# Reading a Minibinder Interface, Replacement by Replacement: A Bacteroidales N-Acetyltransferase Domain

Near the end of this target's chain sits an arginine that two acidic residues of the starting binder both reach. It offers positive charge, and it lies beside a tyrosine and a run of greasy side chains, so a binder here has to satisfy charge and hydrophobic surface together. The target is an N-acetyltransferase domain-containing protein from Bacteroidales, and the binder is a minibinder of 80 residues.

Target sequence: MDINQVLSSIEQVKNLNEHQVVYVGKPSVAFFKEYILVHDNDFYEPLNGRIDVDAFVEKVHSLSTTFVLVVNGELAGLIASYFYDLPSEKGFITLTHTKREFRGLHLSTILLQAVQDYARSICFKYIDLMVYKDNAPAFNLYKKYGFEVLEDNNGRCLMRWTA

Starting binder sequence: SSVFDEYASDAEYLISLLESIAGDDKELRKEMEILRSAFRSESESFFEELDKVRKKVEKKAGEKIAEFISPMFDFLKKQQ

The predicted pose of the binder on its target:
């Protein structure tokens, strides 16, 4: 797998060990569109046919800070986030996915902790996200790693981690 | 599920940014209260209120801020 086809620019690389690497950058349009379409049936709710995927991909390509986990040279998952330098000092996670064959609390934990470490390294105070309560695996993972519910709108929760 | 469920994360992020931009501006904060209420209630007026806020923010915000938030406004408008 060629990481330069995955990320159009790389900000950071974190080698966790010989087999696990986290890259940080902006996802390329071609990669990210294909990723969404290939894994659409594995998202909590499918995106294709529900949103304008081309518009979503362009927004994430242009603006995001995206964390990609590679395990033994294979793409295992990603977290797309925004860390724009506004007075709010607030990061935001817009998409989290771990591939089915790599799914486990530990690998999702690695990605989430990488986002939290990044926020600390650039002195951001908060990370927000939205998650449905009935997506219990994701909701419970975020709670375990320090996210608190700020708002609950009929099961659609705004959660915040404070650095 | 409603269309708001499908774009909720993107809408929440943009609304949060706009609330930060509004700061102590009383008129803009009033518009932001209307916009956030429309989001929470999934009102058909959401996109109209979003456009009102966009116009006011474009007059207030510096060029760097406007360049960052314009794609987010554009994304939500395409979902209309």
């Amino acid at each position: 797998m060629d990481i330069n086809q995955v990320l159009s620019s790389i900000e950071q690389v974190k080698n966790l060990n010989e087999h696990q690497v986290v890259y940080v950058g902006k996802p390329s349009v071609a990669f990210f569109k294909e990723y969404i379409l290939v894994h659409d049936n594995d998202f909590y709710e499918p995106l294709n046919g529900r949103i304008d995927v081309d518009a979503f991909v362009e927004k994430v390509h242009s603006l995001s800070t995206t964390f990609v986990l590679v395990v033994n040279g294979e793409l295992a998952g990603l977290i797309a986030s925004y860390f724009y330098d506004l007075p709010s000092e607030k990061g935001f996670i817009t998409l989290t996915h771990t591939k089915r064959e790599f799914r486990g609390l530990h690998l999702s934990t690695i990605l989430l902790q990488a986002v939290q470490d990044y926020a600390r390294s650039i002195c951001f105070k908060y990370i927000d996200l939205m998650v449905y309560k009935d997506n219990a695996p994701a909701f419970n993972l975020y709670k375990k790693y320090g996210f608190e519910v700020l708002e609950d709108n009929n099961g659609r929760c705004l959660m915040r981690w404070t650095a | 599920s409603s269309v708001f469920d499908e774009y909720a994360s993107d809408a929440e992020y943009l609304i949060s940014l706009l609330e930060s931009i509004a700061g102590d501006d009383k008129e803009l904060r009033k518009e932001m209260e209307i916009l956030r209420s429309a989001f929470r209630s999934e009102s058909e007026s959401f996109f109209e209120e979003l456009d009102k806020v966009r116009k006011k923010v474009e007059k207030k915000a510096g060029e760097k801020i406007a360049e960052f938030i314009s794609p987010m406004f554009d994304f939500l408008k395409k979902q209309q």

The arginine is the target's R156, and the binder residues that reach it are D5 and E42. Most of the starting interface came from the binder's helices 1 and 4. On helix 1, D10 paired with the target's K59, Y13 covered Y82 and F92, and L17 met L86. On helix 4, F68, P71, M72 and F75 covered a patch that included L63, A55 and F56.

Everything here, structures and outcomes alike, was computed rather than measured. Each trial was compared with the parent, meaning the best design up to that point, and a variant became the new parent only if it was predicted to be better.

## Trial 1: E6N

The E6N variant's grip on the target was predicted to be tighter than before. In the parent, E6 on helix 1 lay against the target's R50 and formed a salt bridge with it. N6 gave up that charge pairing but stayed against R50, and its side chain hydrogen-bonded to R50's backbone. Nearby, the binder's E12 lost its contact with F92. A likely reason for the gain is that asparagine's short, neutral amide suits a backbone partner. E6N was carried forward.

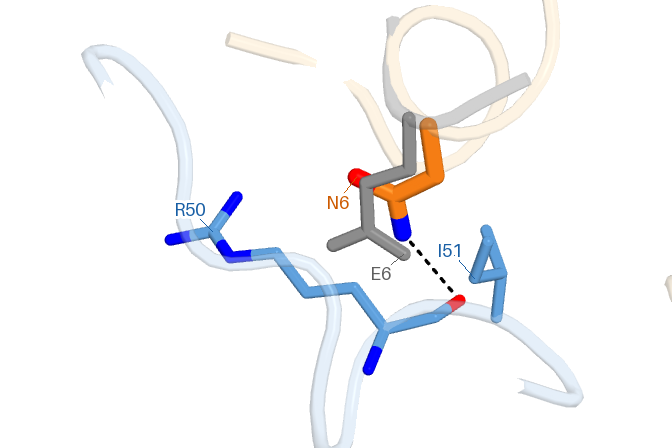
E6N, with the old side chain in gray, the new one in orange and the target's R50 and I51 in blue. These views use one predicted model apiece and draw its polar contacts as dashes; the text counts only contacts that most of the models share.

## Trial 2: Q79K

Set against the parent, Q79K was predicted to be far worse. Q79, on helix 4, had rested on the target's I51 while its side chain hydrogen-bonded to the backbone of D52. With K79 the model no longer placed the complex with confidence, so there were no new contacts to read. The loss may reflect the missing amide, since lysine is longer and charged. The parent kept Q79.

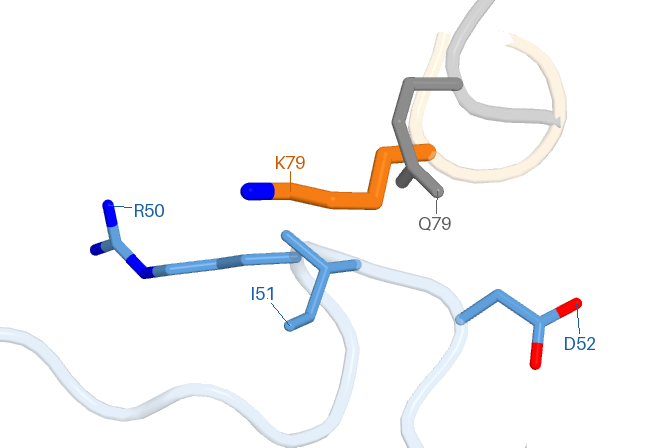
Q79K laid onto the earlier design's pose, with the target's R50, I51 and D52.

## Trial 3: K78Y and Q79F

Per the model, K78Y and Q79F together probably impaired recognition of the target, and by a large margin. K78 had only grazed D52 and A55, whereas Q79 held its place on I51 and its bond to D52's backbone. The variant's predicted pose was again too uncertain to interpret. Phenylalanine cannot make the side-chain hydrogen bond that glutamine made, which may have contributed, but the pair was not separated. The parent was unchanged.

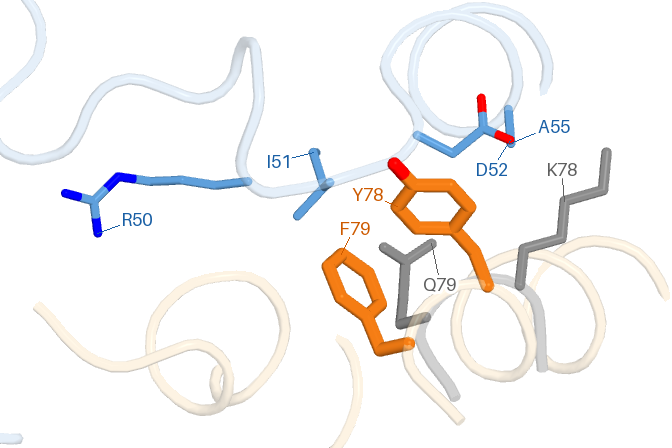
K78Y and Q79F laid onto the earlier design's pose, with the target's R50, I51, D52 and A55.

## Trial 4: N6Y and S20Y

Our calculations indicated that N6Y and S20Y together strongly disfavored complex formation with the target. Both positions are on helix 1. N6 had been hydrogen-bonded to the backbone of R50, and S20 had sat against the target's S88. No reliable arrangement emerged for the variant. Two small polar residues had become two bulky aromatic ones, and crowding is a plausible cause, though the trial cannot say at which position. The parent was retained.

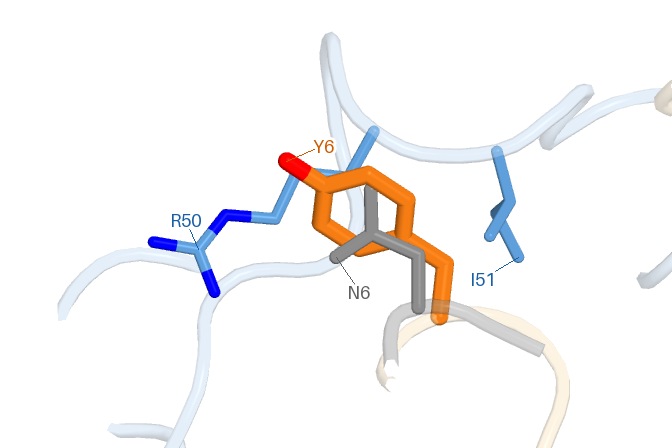
N6Y, with the target's R50 and I51.

## Trial 5: R40N

The R40N variant's grip on the target was predicted to be about as tight as before. R40, on helix 2, had formed a salt bridge with the target's E151. The shorter, uncharged N40 lost it and made only slight contact with N153. The inference is that this salt bridge added little to the predicted binding. With no improvement, the parent kept R40.

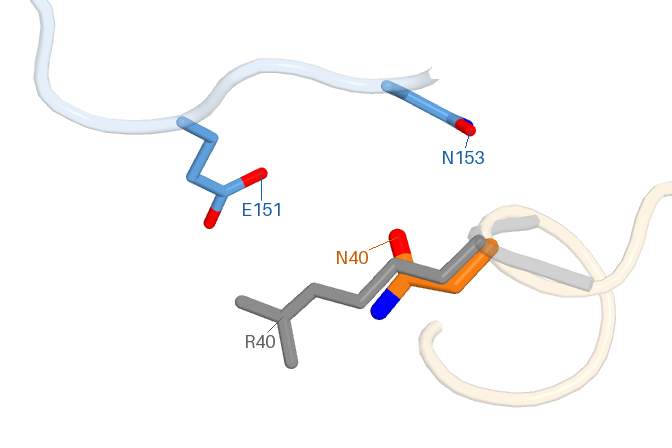
R40N, with the target's E151 and N153.

## Trial 6: K30A and K64R

Set against the parent, the pair K30A and K64R was predicted to be better. Position 30, on helix 2, had no steady contact with the target before or after. On helix 4, K64 had just brushed Y84, while R64 hydrogen-bonded to Y84 through both its backbone and its side chain. Arginine has more hydrogen-bonding groups than lysine, which may have helped, but K30A was never tested apart from it. Both replacements entered the new parent.

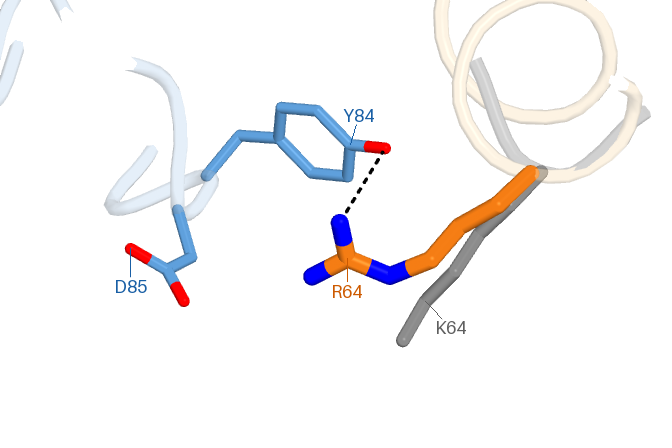
K64R, with the target's Y84 and D85.

## Trial 7: L17T

Per the model, L17T probably impaired recognition of the target, and severely. L17, on helix 1, had been set against the target's L86. T17 lay against D85 instead, and the binder's I65 lost its contact with Y84. Threonine is smaller and more polar than leucine, so it probably offered L86 too little hydrophobic surface. The parent kept L17.

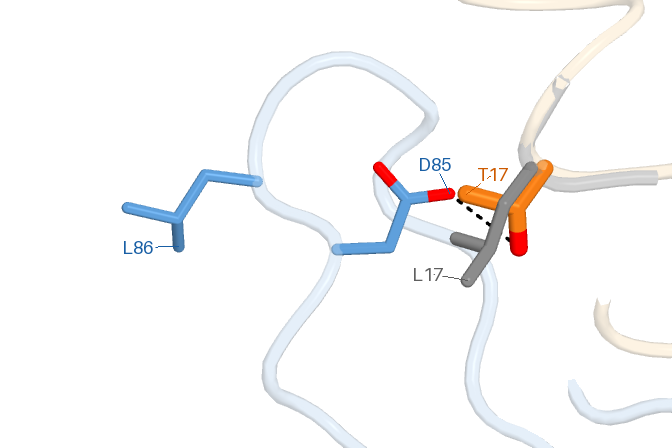
L17T, with the target's D85 and L86.

## Trial 8: D5G and F75L

Our calculations indicated that D5G and F75L together strongly disfavored complex formation with the target. D5, on helix 1, had formed a salt bridge with R156. F75, on helix 4, had covered I51, A55, F56 and K59. The model gave no dependable pose for the variant. Glycine removed a charge and leucine removed an aromatic ring, and either loss could matter, but the trial does not divide the blame. The parent stood.

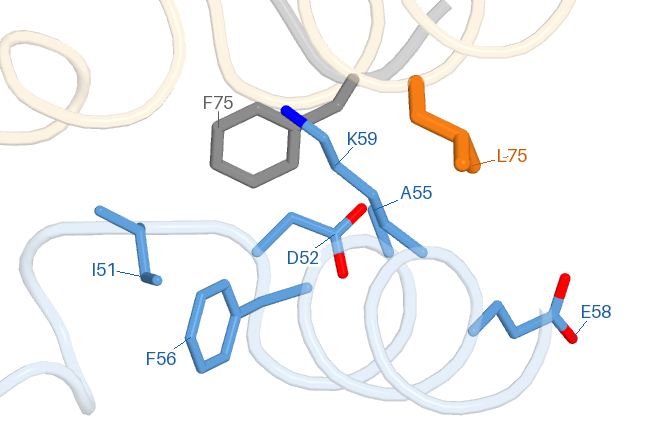
F75L, with the target's I51, D52, A55, F56, E58 and K59.

## Trial 9: E12Q

The E12Q variant's grip on the target was predicted to be far looser than before. E12, on helix 1, had rested on M130 and L158, with its negative charge near that of the target's E151. Q12 kept both hydrophobic contacts and removed the like charge. Elsewhere, S9 gained contact with F92, and D10 gained a hydrogen bond to T94. None of this explains the drop. The parent kept E12.

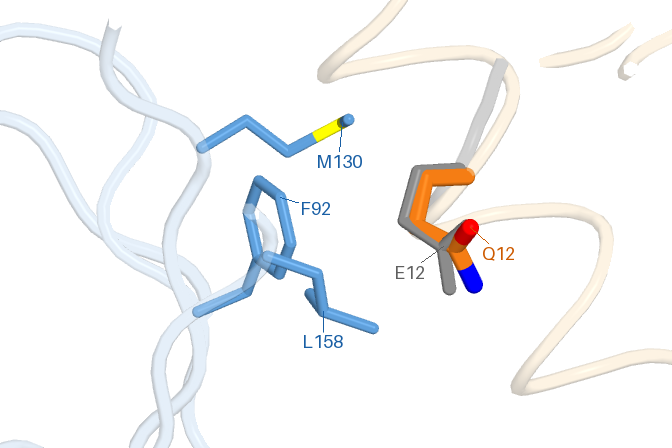
E12Q, with the target's F92, M130 and L158.

## Trial 10: S9G and E12Q

Set against the parent, S9G combined with E12Q was predicted to be worse. S9 had lain against M130, and G9 only skimmed M130 and F92. Q12 again held M130 and L158. D5 gained a hydrogen bond to Y132 but came near the like charge of E45, and F4 settled on R156. Meanwhile N6 lost its hydrogen bonds to R50, and I65 its contact with Y84. Those losses may account for part of the result, but they cannot be assigned to either replacement. The parent remained.

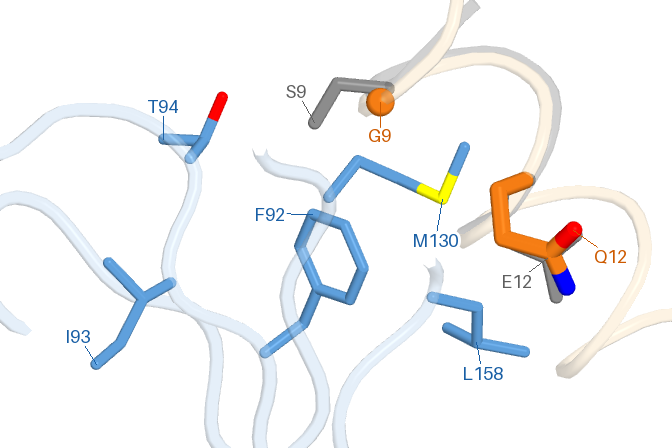
S9G and E12Q, with the target's F92, I93, T94, M130 and L158.

## Trial 11: I65T

Per the model, I65T probably enhanced recognition of the target. I65, on helix 4, had touched Y84 and L86. T65 gave up L86 but stayed against Y84 and hydrogen-bonded to it through both backbone and side chain. The like-charge approach of E12 to E151 also disappeared. The likely advantage is threonine's hydroxyl, which can hydrogen-bond where isoleucine's side chain cannot. I65T was carried forward.

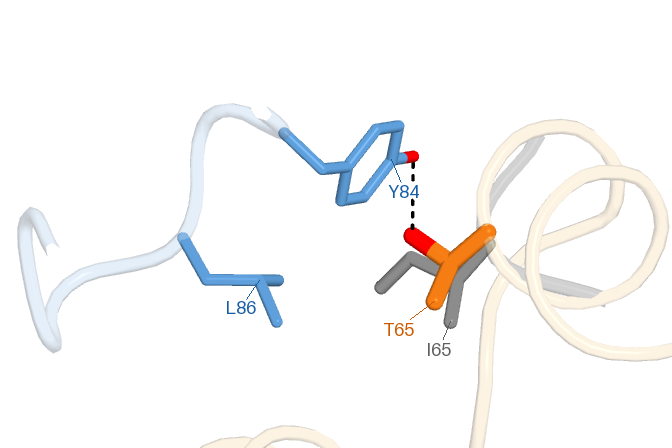
I65T, with the target's Y84 and L86.

## Trial 12: L17T

Our calculations indicated that L17T, now made in the parent carrying T65, disfavored complex formation with the target. L17 had again been seated against L86, and T17 scarcely reached it. R64 gained a salt bridge with D85, while T65 lost its backbone hydrogen bond to Y84. As in the earlier background, the loss of hydrophobic contact is the simplest reading. L17 stayed in the parent.

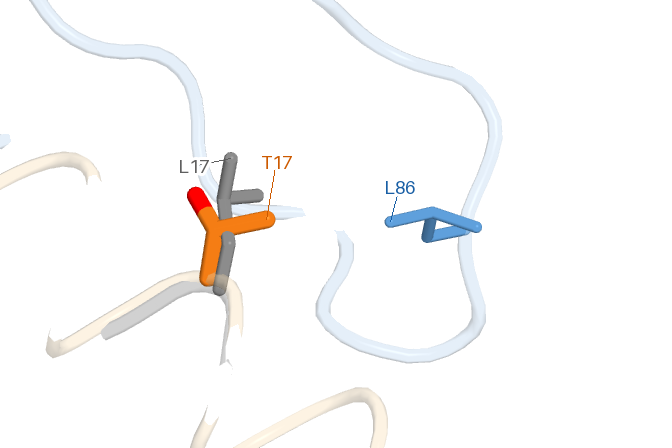
L17T in the newer parent, with the target's L86.

## Trial 13: S9G

The S9G variant's grip on the target was predicted to be about the same as before. S9 had made only light contact with F92 and M130, and G9 did likewise. N6 exchanged its bonds to R50 for one to the backbone of P46, and D10 gained a hydrogen bond to T94. The serine side chain probably contributes little here. The parent kept S9.

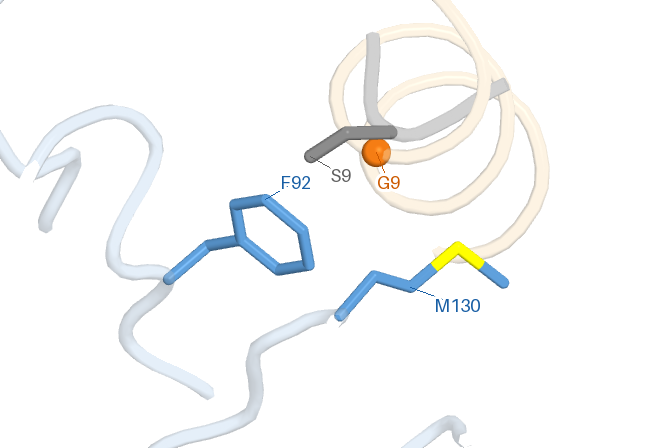
S9G, with the target's F92 and M130.

## Trial 14: D10V and S20A

Set against the parent, D10V and S20A together were predicted to be far worse. Both lie on helix 1. D10 had formed a salt bridge with K59, and S20's side chain had hydrogen-bonded to the backbone of S88. The variant yielded no trustworthy pose. Neither valine nor alanine can replace those polar interactions, which may explain the drop, but the two effects remain entangled. The parent was kept.

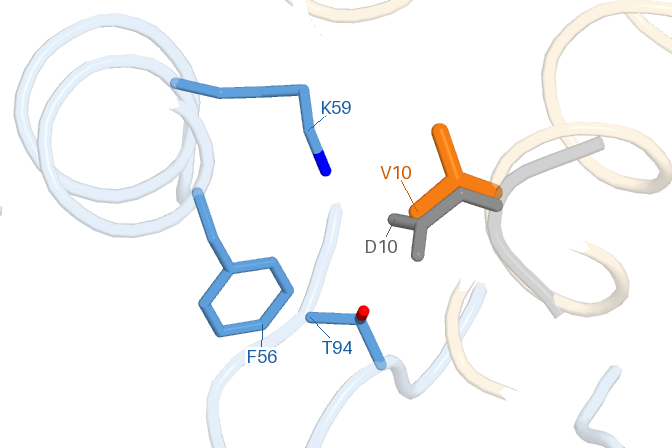
D10V laid onto the earlier design's pose, with the target's F56, K59 and T94.

## Trial 15: A38L

Per the model, A38L probably impaired recognition of the target, and by a large margin. A38, on helix 2, had no steady contact with the target, and the variant's pose was not confident. The contacts therefore do not explain the result. Leucine's extra bulk might have disturbed the binder itself, but that is only a guess. A38 stayed.

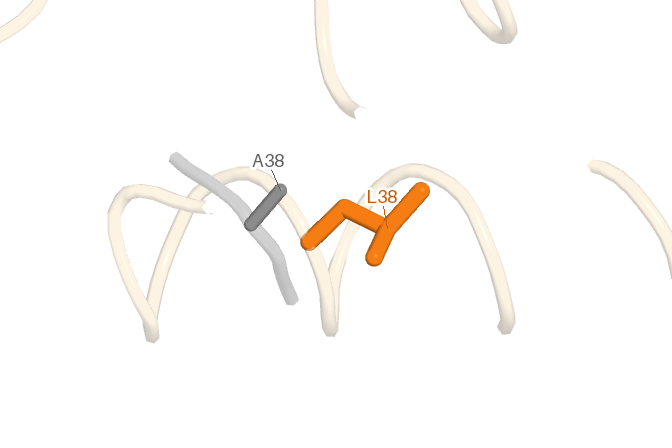
A38L, with no target residue close enough to be drawn.

## Trial 16: S45D

Our calculations indicated that S45D was neutral toward complex formation with the target. Position 45, on helix 3, had no steady contact with the target as serine or as aspartate. An added charge so far from the interface would be expected to matter little. The parent kept S45.

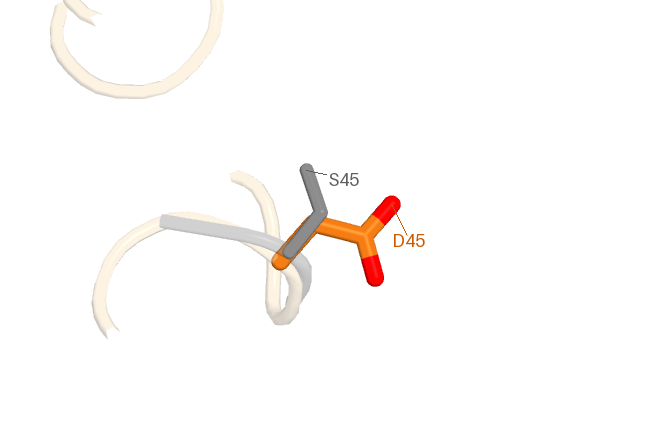
S45D, with no target residue close enough to be drawn.

## The final design

The best design overall was the parent set in trial 11, which carries E6N, K30A, K64R and I65T. It was predicted to be far better than the start.

Final binder sequence: SSVFDNYASDAEYLISLLESIAGDDKELRAEMEILRSAFRSESESFFEELDKVRKKVEKKAGERTAEFISPMFDFLKKQQ

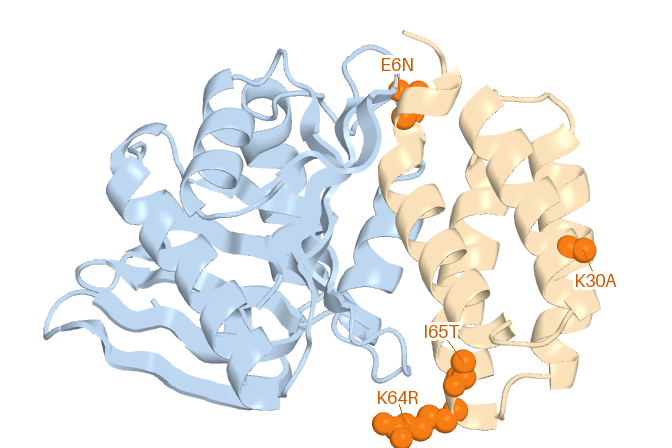
The whole final complex, target in pale blue and binder in pale orange, with the side chains that differ from the start shown as orange spheres.

## What this target wants from a binder

The predictions favor a hydrophobic side chain at position 17 to meet L86: threonine was expected to be worse in both parents. At position 65 they favor threonine over isoleucine, with hydrogen bonds to Y84 outweighing the lost contact with L86. At position 6 they favor asparagine over glutamate beside R50. Tyrosine there failed to give a confident pose, but only alongside S20Y.

Position 79 favors glutamine, which touches I51 and bonds to D52's backbone. Lysine alone was predicted to be far worse, and phenylalanine did poorly together with K78Y. Position 12 favors glutamate over glutamine, for reasons the contacts do not show.

Other lessons are less certain. Acidic D5 and D10 suit the basic R156 and K59, F75 suits the patch around F56, and S20 bonds to the backbone of S88, but these four were replaced only in pairs. Arginine at 64 arrived with K30A, and in the final interface T65 makes the hydrogen bonds to Y84, so R64's own share is unclear. Y13, F68, P71 and M72 cover the hydrophobic surface around Y82, F92 and L63, and were never varied.

Positions 9, 40 and 45 tolerated the replacements tried. What the predictions advise against is trimming the hydrophobic contact at L86, giving up the glutamine at 79, and assuming that a position away from the target is free to change, as A38L showed.